# Editing a minibinder against an Edwardsiella EthD domain-containing protein

The target is an EthD domain-containing protein from Edwardsiella.

Target sequence: MGEIDPAQPPIRLITLKNNIIPTPAPLPPRLKRVSFIQRRPEMSPERFRHEWWDIHGDYLRRFQGVRGYQQSLILGRSVAGRPCAYDEVAIDGIVELYFDDLAALEADFASEAGQRAQRHAHSFLQAVSTYLVEQERIIP

Starting binder sequence: MRVYRNIEGERVRLEIDDDGGAYIFFPDGEVYKILDPPPDMSDEELLEILAEIAEIILRERRRQ

Structure prediction before any mutation:
Amino acid sequence: MGEIDPAQPPIRLITLKNNIIPTPAPLPPRLKRVSFIQRRPEMSPERFRHEWWDIHGDYLRRFQGVRGYQQSLILGRSVAGRPCAYDEVAIDGIVELYFDDLAALEADFASEAGQRAQRHAHSFLQAVSTYLVEQERIIP
Amino acid sequence: MRVYRNIEGERVRLEIDDDGGAYIFFPDGEVYKILDPPPDMSDEELLEILAEIAEIILRERRRQ
Repeated sequence: MGEIDPAQPPIRLITLKNNIIPTPAPLPPRLKRVSFIQRRPEMSPERFRHEWWDIHGDYLRRFQGVRGYQQSLILGRSVAGRPCAYDEVAIDGIVELYFDDLAALEADFASEAGQRAQRHAHSFLQAVSTYLVEQERIIP
Repeated sequence: MRVYRNIEGERVRLEIDDDGGAYIFFPDGEVYKILDPPPDMSDEELLEILAEIAEIILRERRRQ
């Protein structure tokens, strides 16, 4: 198979990372929950950072099954090597959560802690695009 | 659909199979699968999501 190389590079995001719950090493948990978040239109970037960056992490610290938690604040964005406007890539942050399995994830989000976290998130976010990513099982 | 991308210095294979399964293949042999990808997303849009997720995974590996 010949190599297929796109004419232009994909979207690039410049980030500041906050490692709220360090992921276990050397073997990260197999299930990763990646979310791209977008603030509500009435929310200033400064108010968003206060609610999400300064406060929201404490809600997730009460989860019982979460094994890793990182926030990435979007400081800049580009398409094809060119800086672009917020409206072209309307992402304010990236959330990474790690769990041993789907059951652990579901238990945390169903818990009182999970419901409180979701209510707080809804107060400042208009969109959350979430992708569950699992490393394929390796049978030793 | 299969696309190769250079991401964080790695040649990554992004794949959407006929059943809509979405996968990331790293050069070291590790494979990741998107569980339950959105049904209303085009293959092109999903491939871009796979690329972003692959970048996230590679950056996390380097941090560790």

All structures and effects on binding described here are computed predictions, not measurements.

## Lysine 33 to isoleucine and arginine 59 to methionine

Binder Lys33, in strand 4, forms a backbone hydrogen bond with target Glu134 and rests against target Glu136. Arg59, in the binder's helix, only grazes target Leu13 and Thr15.

With both replaced, the variant is expected to be a much weaker binder, so the starting sequence remains the working design. No reliable complex is predicted. Each edit removes a positive charge, but this variant cannot separate their effects.

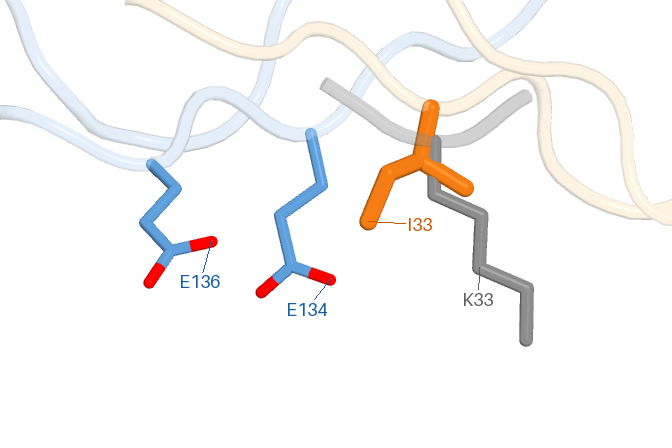
Lysine 33 to isoleucine, with the old side chain in gray, the new one in orange, and target Glu134 and Glu136 in blue. Each close-up shows one of several predicted models, with close polar atoms joined by dashes; some don't hold up in repeat predictions, and the text doesn't count them.

## Isoleucine 56 to alanine

Ile56 extends from the binder's helix onto target Phe36, Ile94 and Glu96.

Trimming it to alanine is expected to hurt greatly, and the binder loses any well-defined placement. A lone methyl group probably cannot cover this largely hydrophobic patch of the target's strands.

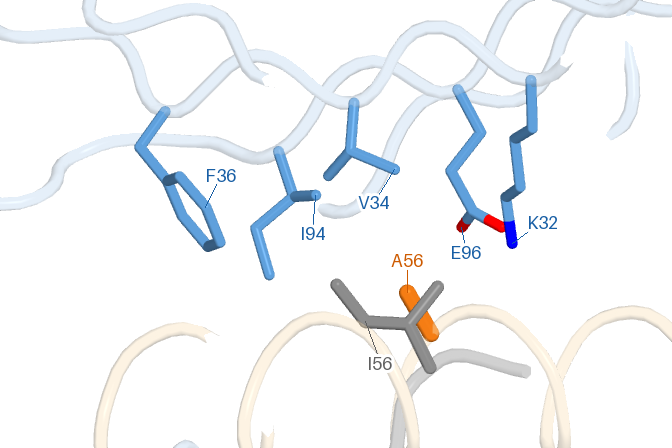
Isoleucine 56 to alanine, with target Lys32, Val34, Phe36, Ile94 and Glu96.

## Lysine 33 to isoleucine alone

This variant changes only binder Lys33, the neighbor of target Glu134 and Glu136.

It is expected to bind far more weakly than the working design, and its position on the target is uncertain. The edit is therefore damaging even with binder Arg59 intact. Isoleucine can make the same backbone hydrogen bonds, which suggests that the lysine side chain matters, perhaps by placing a positive charge near the glutamates.

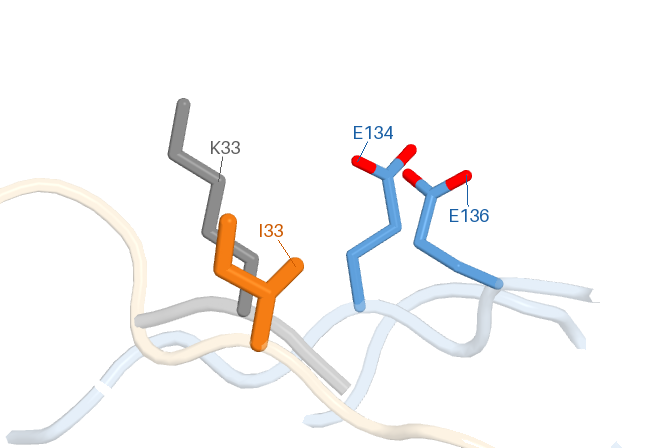
Lysine 33 to isoleucine, beside target Glu134 and Glu136.

## Isoleucine 49 to valine and glutamate 60 to isoleucine

In the binder's helix, Ile49 touches target Tyr131. Binder Glu60 forms a salt bridge with target Lys17, but also lies near the like charge of target Glu96.

Together the edits are expected to hurt badly, and no dependable binding arrangement emerges. Reduced contact with the tyrosine or loss of the salt bridge could be responsible. Any relief from charge repulsion apparently fails to compensate.

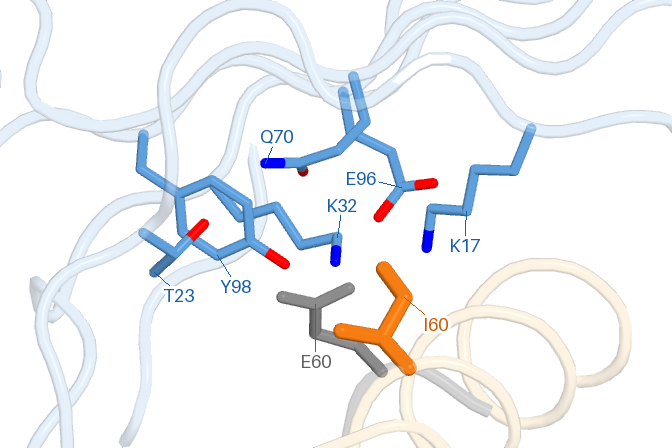
Glutamate 60 to isoleucine, overlaid on the working design's pose, with target residues including Lys17, Thr23 and Glu96.

## Isoleucine 53 to lysine

Binder Ile53, another helix residue, lies against target Tyr131 and Val133.

Lysine here is expected to make a far weaker binder, one that cannot be placed with confidence. Burying a charge against aromatic and aliphatic side chains likely costs it its surrounding water and offers little in return.

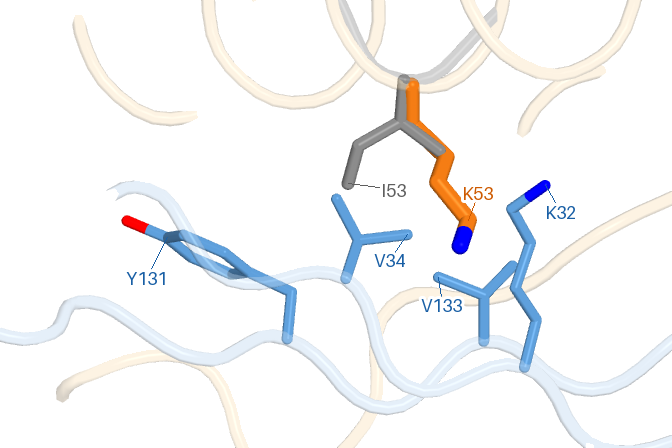
Isoleucine 53 to lysine, overlaid on the working design's pose, with target Lys32, Val34, Tyr131 and Val133.

## Methionine 1 to proline

Met1 begins the binder's first strand and has no consistent contact with the target.

The edit is expected to help, and this variant becomes the working design. Pro1 makes no lasting contact either, so the interface does not explain the gain.

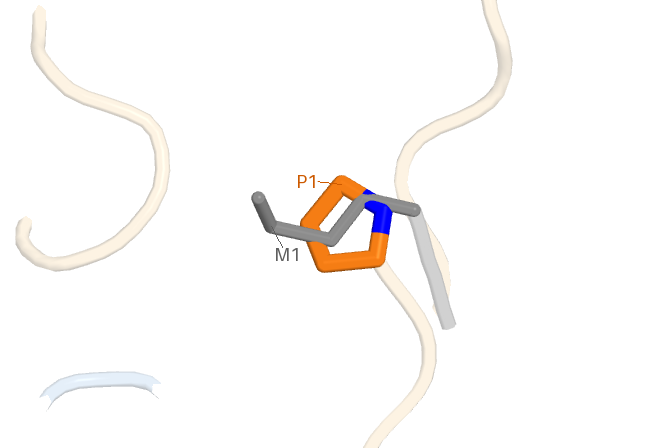
Methionine 1 to proline, with no target residue near enough to be drawn.

## Leucine 35 to glutamine

Binder Leu35 sits in the loop after strand 4. It hydrogen bonds to target Leu132, backbone to backbone, and nestles against that residue and target Glu134.

Glutamine is expected to hurt severely, leaving no trustworthy model of the complex. Although similar in size, its polar amide is probably a poor partner for the target's leucine.

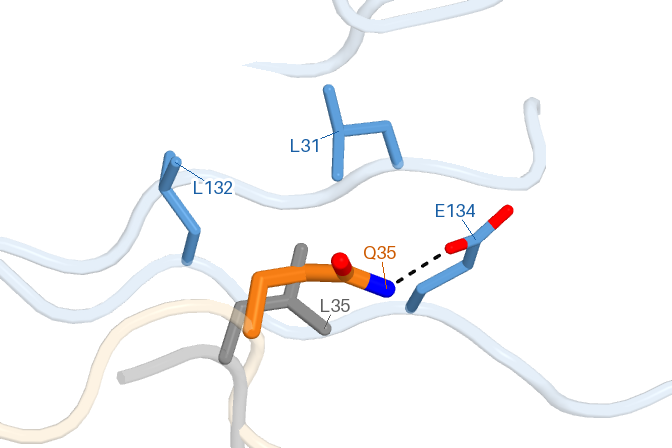
Leucine 35 to glutamine, with target Leu31, Leu132 and Glu134.

## Tyrosine 32 to asparagine and isoleucine 56 to lysine

Tyr32, in binder strand 4, covers target Val133 and Gln135. In the working design, binder Ile56 touches target Ile94 and Glu96.

A much weaker binder is expected from this pair, and the prediction settles on no clear placement. Asparagine gives up a broad aromatic surface, while lysine brings charge to a partly hydrophobic site. Either could account for the loss.

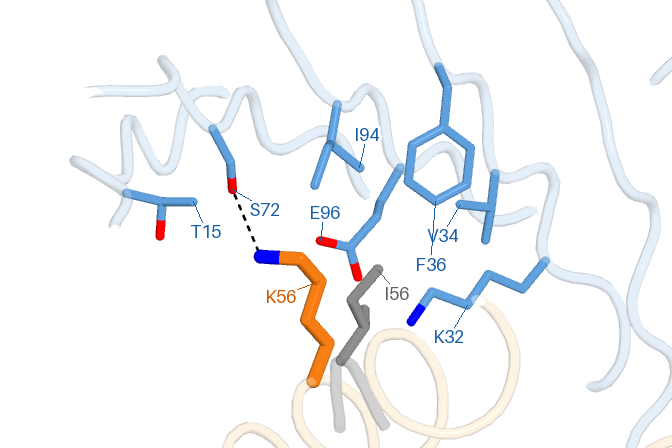
Isoleucine 56 to lysine, with target residues including Val34, Phe36, Ile94 and Glu96.

## Lysine 33 to leucine

Leucine now replaces binder Lys33, alongside target Glu134 and Glu136.

This variant is expected to be a far weaker binder, with no reliable bound structure. Isoleucine and leucine branch differently yet fare alike, so losing lysine's charge or polarity is a likelier cause than one awkward shape.

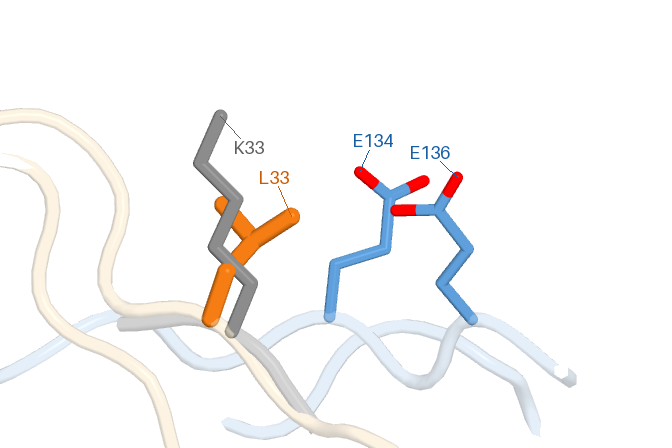
Lysine 33 to leucine, with target Glu134 and Glu136.

## Tyrosine 32 to arginine and leucine 35 to isoleucine

Both binder residues meet the same target strand, Tyr32 at Val133 and Gln135, and Leu35 at Leu132 and Glu134.

The combination is expected to hurt greatly. The binder is modelled in a different pose, where neither Arg32 nor Ile35 keeps steady contact with the target. The original residues may help align the strands, though neither edit can be blamed individually.

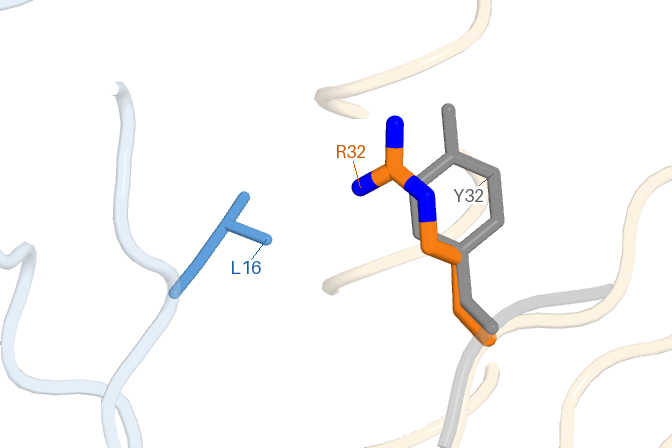
Tyrosine 32 to arginine, with the old binder overlaid on the variant's pose and target Leu16 drawn.

## Leucine 35 to glutamine and glutamate 44 to aspartate

Binder Leu35 contacts target Leu132 and Glu134, whereas Glu44, in the binder's helix, has no regular target partner at this stage.

The variant is expected to bind much more weakly, and its placement is unresolved. Glutamine 35 was enough for a large loss on its own, and shortening residue 44 brings no evident rescue.

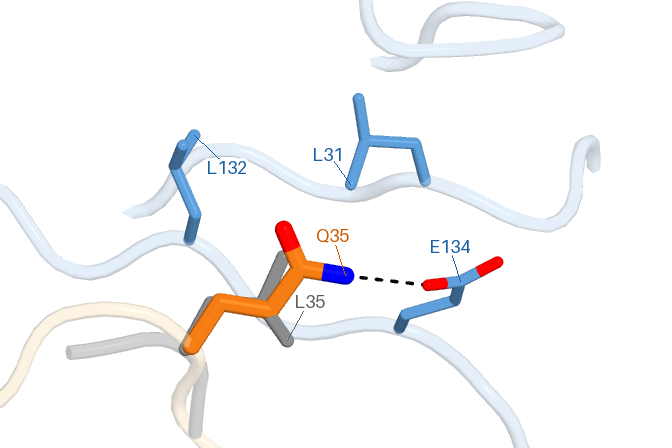
Leucine 35 to glutamine, near target Leu31, Leu132 and Glu134.

## Aspartate 36 to asparagine

Asp36 follows Leu35 in the binder's loop and makes no persistent contact with the target.

Its neutral counterpart is expected to help greatly, and the edit joins Pro1 in the working design. Asn36 hydrogen bonds to the backbone of target Thr130 and Leu132 and fits against Tyr131 and Leu132. Unlike aspartate, asparagine has a side chain that can donate hydrogen bonds, which plausibly lets it fasten the loop to the target strand. Elsewhere, a close approach of like charges, binder Arg59 and target Arg12, disappears in this model.

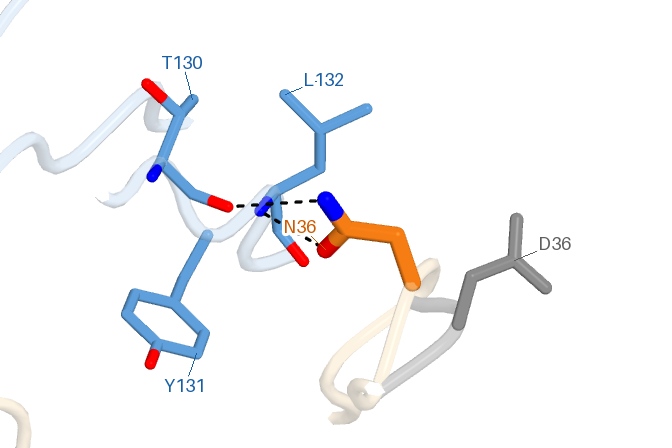
Aspartate 36 to asparagine, with target Thr130, Tyr131 and Leu132.

## Glutamate 44 to asparagine

In the updated working design, binder Glu44 touches target Gln8 and hydrogen bonds to it.

Predicted binding is about the same with asparagine, so Glu44 stays. Asn44 has no steady target partner, suggesting that the contact with Gln8 contributes little.

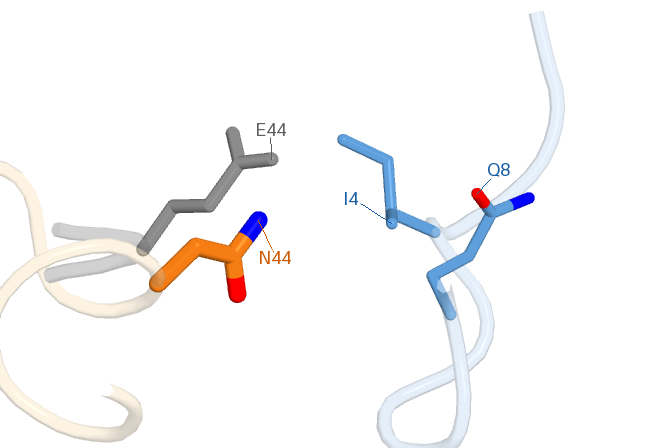
Glutamate 44 to asparagine, with target Ile4 and Gln8.

## Glutamate 52 to methionine and isoleucine 56 to leucine

These binder residues lie a helical turn apart. Glu52 leans on target Ile11 and Phe36, and Ile56 on target Ile94 and Glu96.

The variant is expected to be a stronger binder, and both edits enter the working design. Met52 contacts target Phe36, while Leu56 keeps isoleucine's partners and adds target Val34. Binder Ile49 now reaches Phe36 as well. The helix probably matches this hydrophobic surface better, though the credit cannot be divided between the edits.

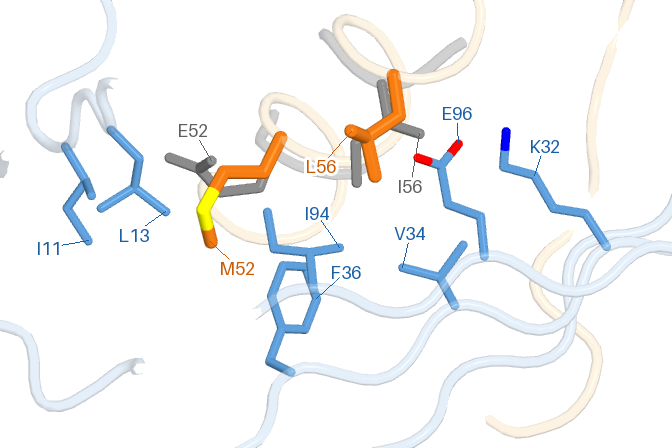
Glutamate 52 to methionine and isoleucine 56 to leucine, with target residues including Ile11, Val34, Phe36, Ile94 and Glu96.

## Glutamate 48 to aspartate

Glu48, in the binder's helix, rests on Pro10 in a target loop.

Shortening it is expected to make little difference, and the edit is not kept. Asp48 touches target Pro10 and Ile11. With the same charge and similar contacts, it seems an equivalent substitute.

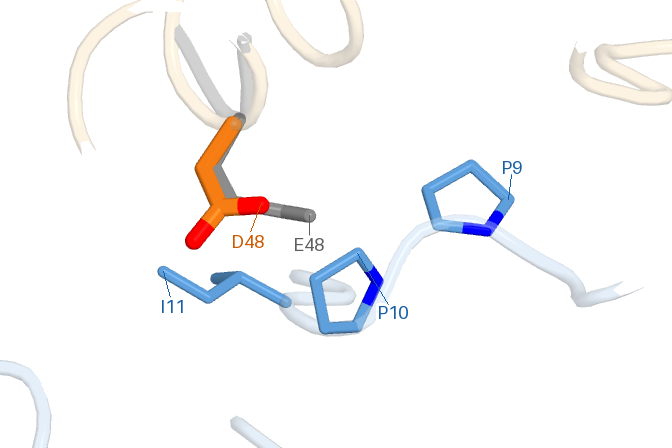
Glutamate 48 to aspartate, with target Pro9, Pro10 and Ile11.

## Glutamate 48 to tryptophan

Here a large aromatic side chain replaces binder Glu48 next to target Pro10.

The variant is expected to bind about as well as the working design, which is retained. Trp48 meets target Ile11 and Ile91, binder Met52 gains contact with target Leu13, and binder Ile53 with target Val34. These added contacts bring no clear predicted benefit, and the structure does not show why.

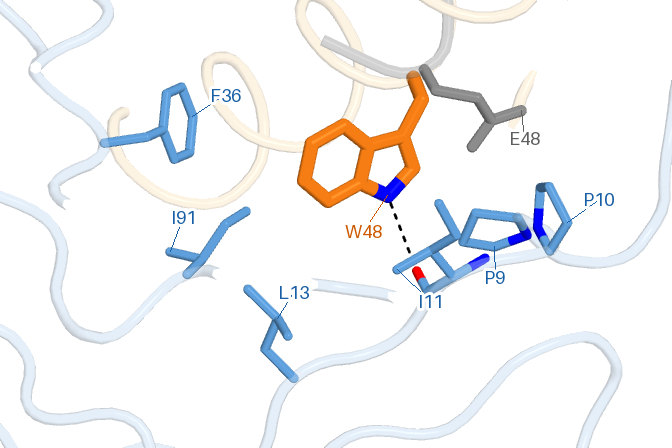
Glutamate 48 to tryptophan, with target residues including Pro10, Ile11, Leu13 and Ile91.

## The final design and what the target favors

The best design carries methionine 1 to proline, aspartate 36 to asparagine, glutamate 52 to methionine and isoleucine 56 to leucine. It is expected to be a far stronger binder than the start, and its interface is predicted with confidence.

Final binder sequence: PRVYRNIEGERVRLEIDDDGGAYIFFPDGEVYKILNPPPDMSDEELLEILAMIAELILRERRRQ

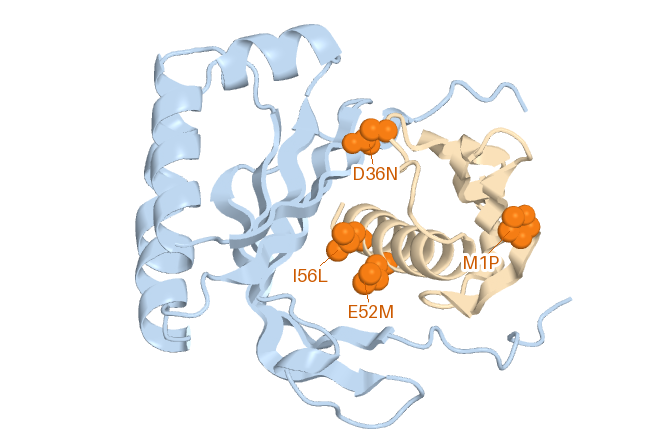
The final complex, with the target in pale blue, the binder in pale orange and the side chains that differ from the start as orange spheres.

The predictions favor a binder that pairs with the edge of the target's sheet, joining the backbones of binder Val31, Lys33 and Leu35 to target Glu136, Glu134 and Leu132. Along this stretch of the binder, they favor lysine at 33 near the glutamates, hydrophobic leucine at 35, and asparagine at 36 to reach the target's backbone. Aromatic Tyr32 also appears worth keeping, although it was changed only alongside other edits.

On the binder's helix, the predictions favor a substantial hydrophobic face, with Ile49, Met52, Ile53 and Leu56 covering target Val34, Phe36, Ile94, Tyr131 and Val133. Binder positions 44 and 48 tolerate the replacements tried, and Pro1 is preferred for reasons the contacts do not reveal.

The binder edits to avoid, according to these predictions, are an aliphatic residue at 33, a polar one at 35, a positive charge at 53 and a very small side chain at 56.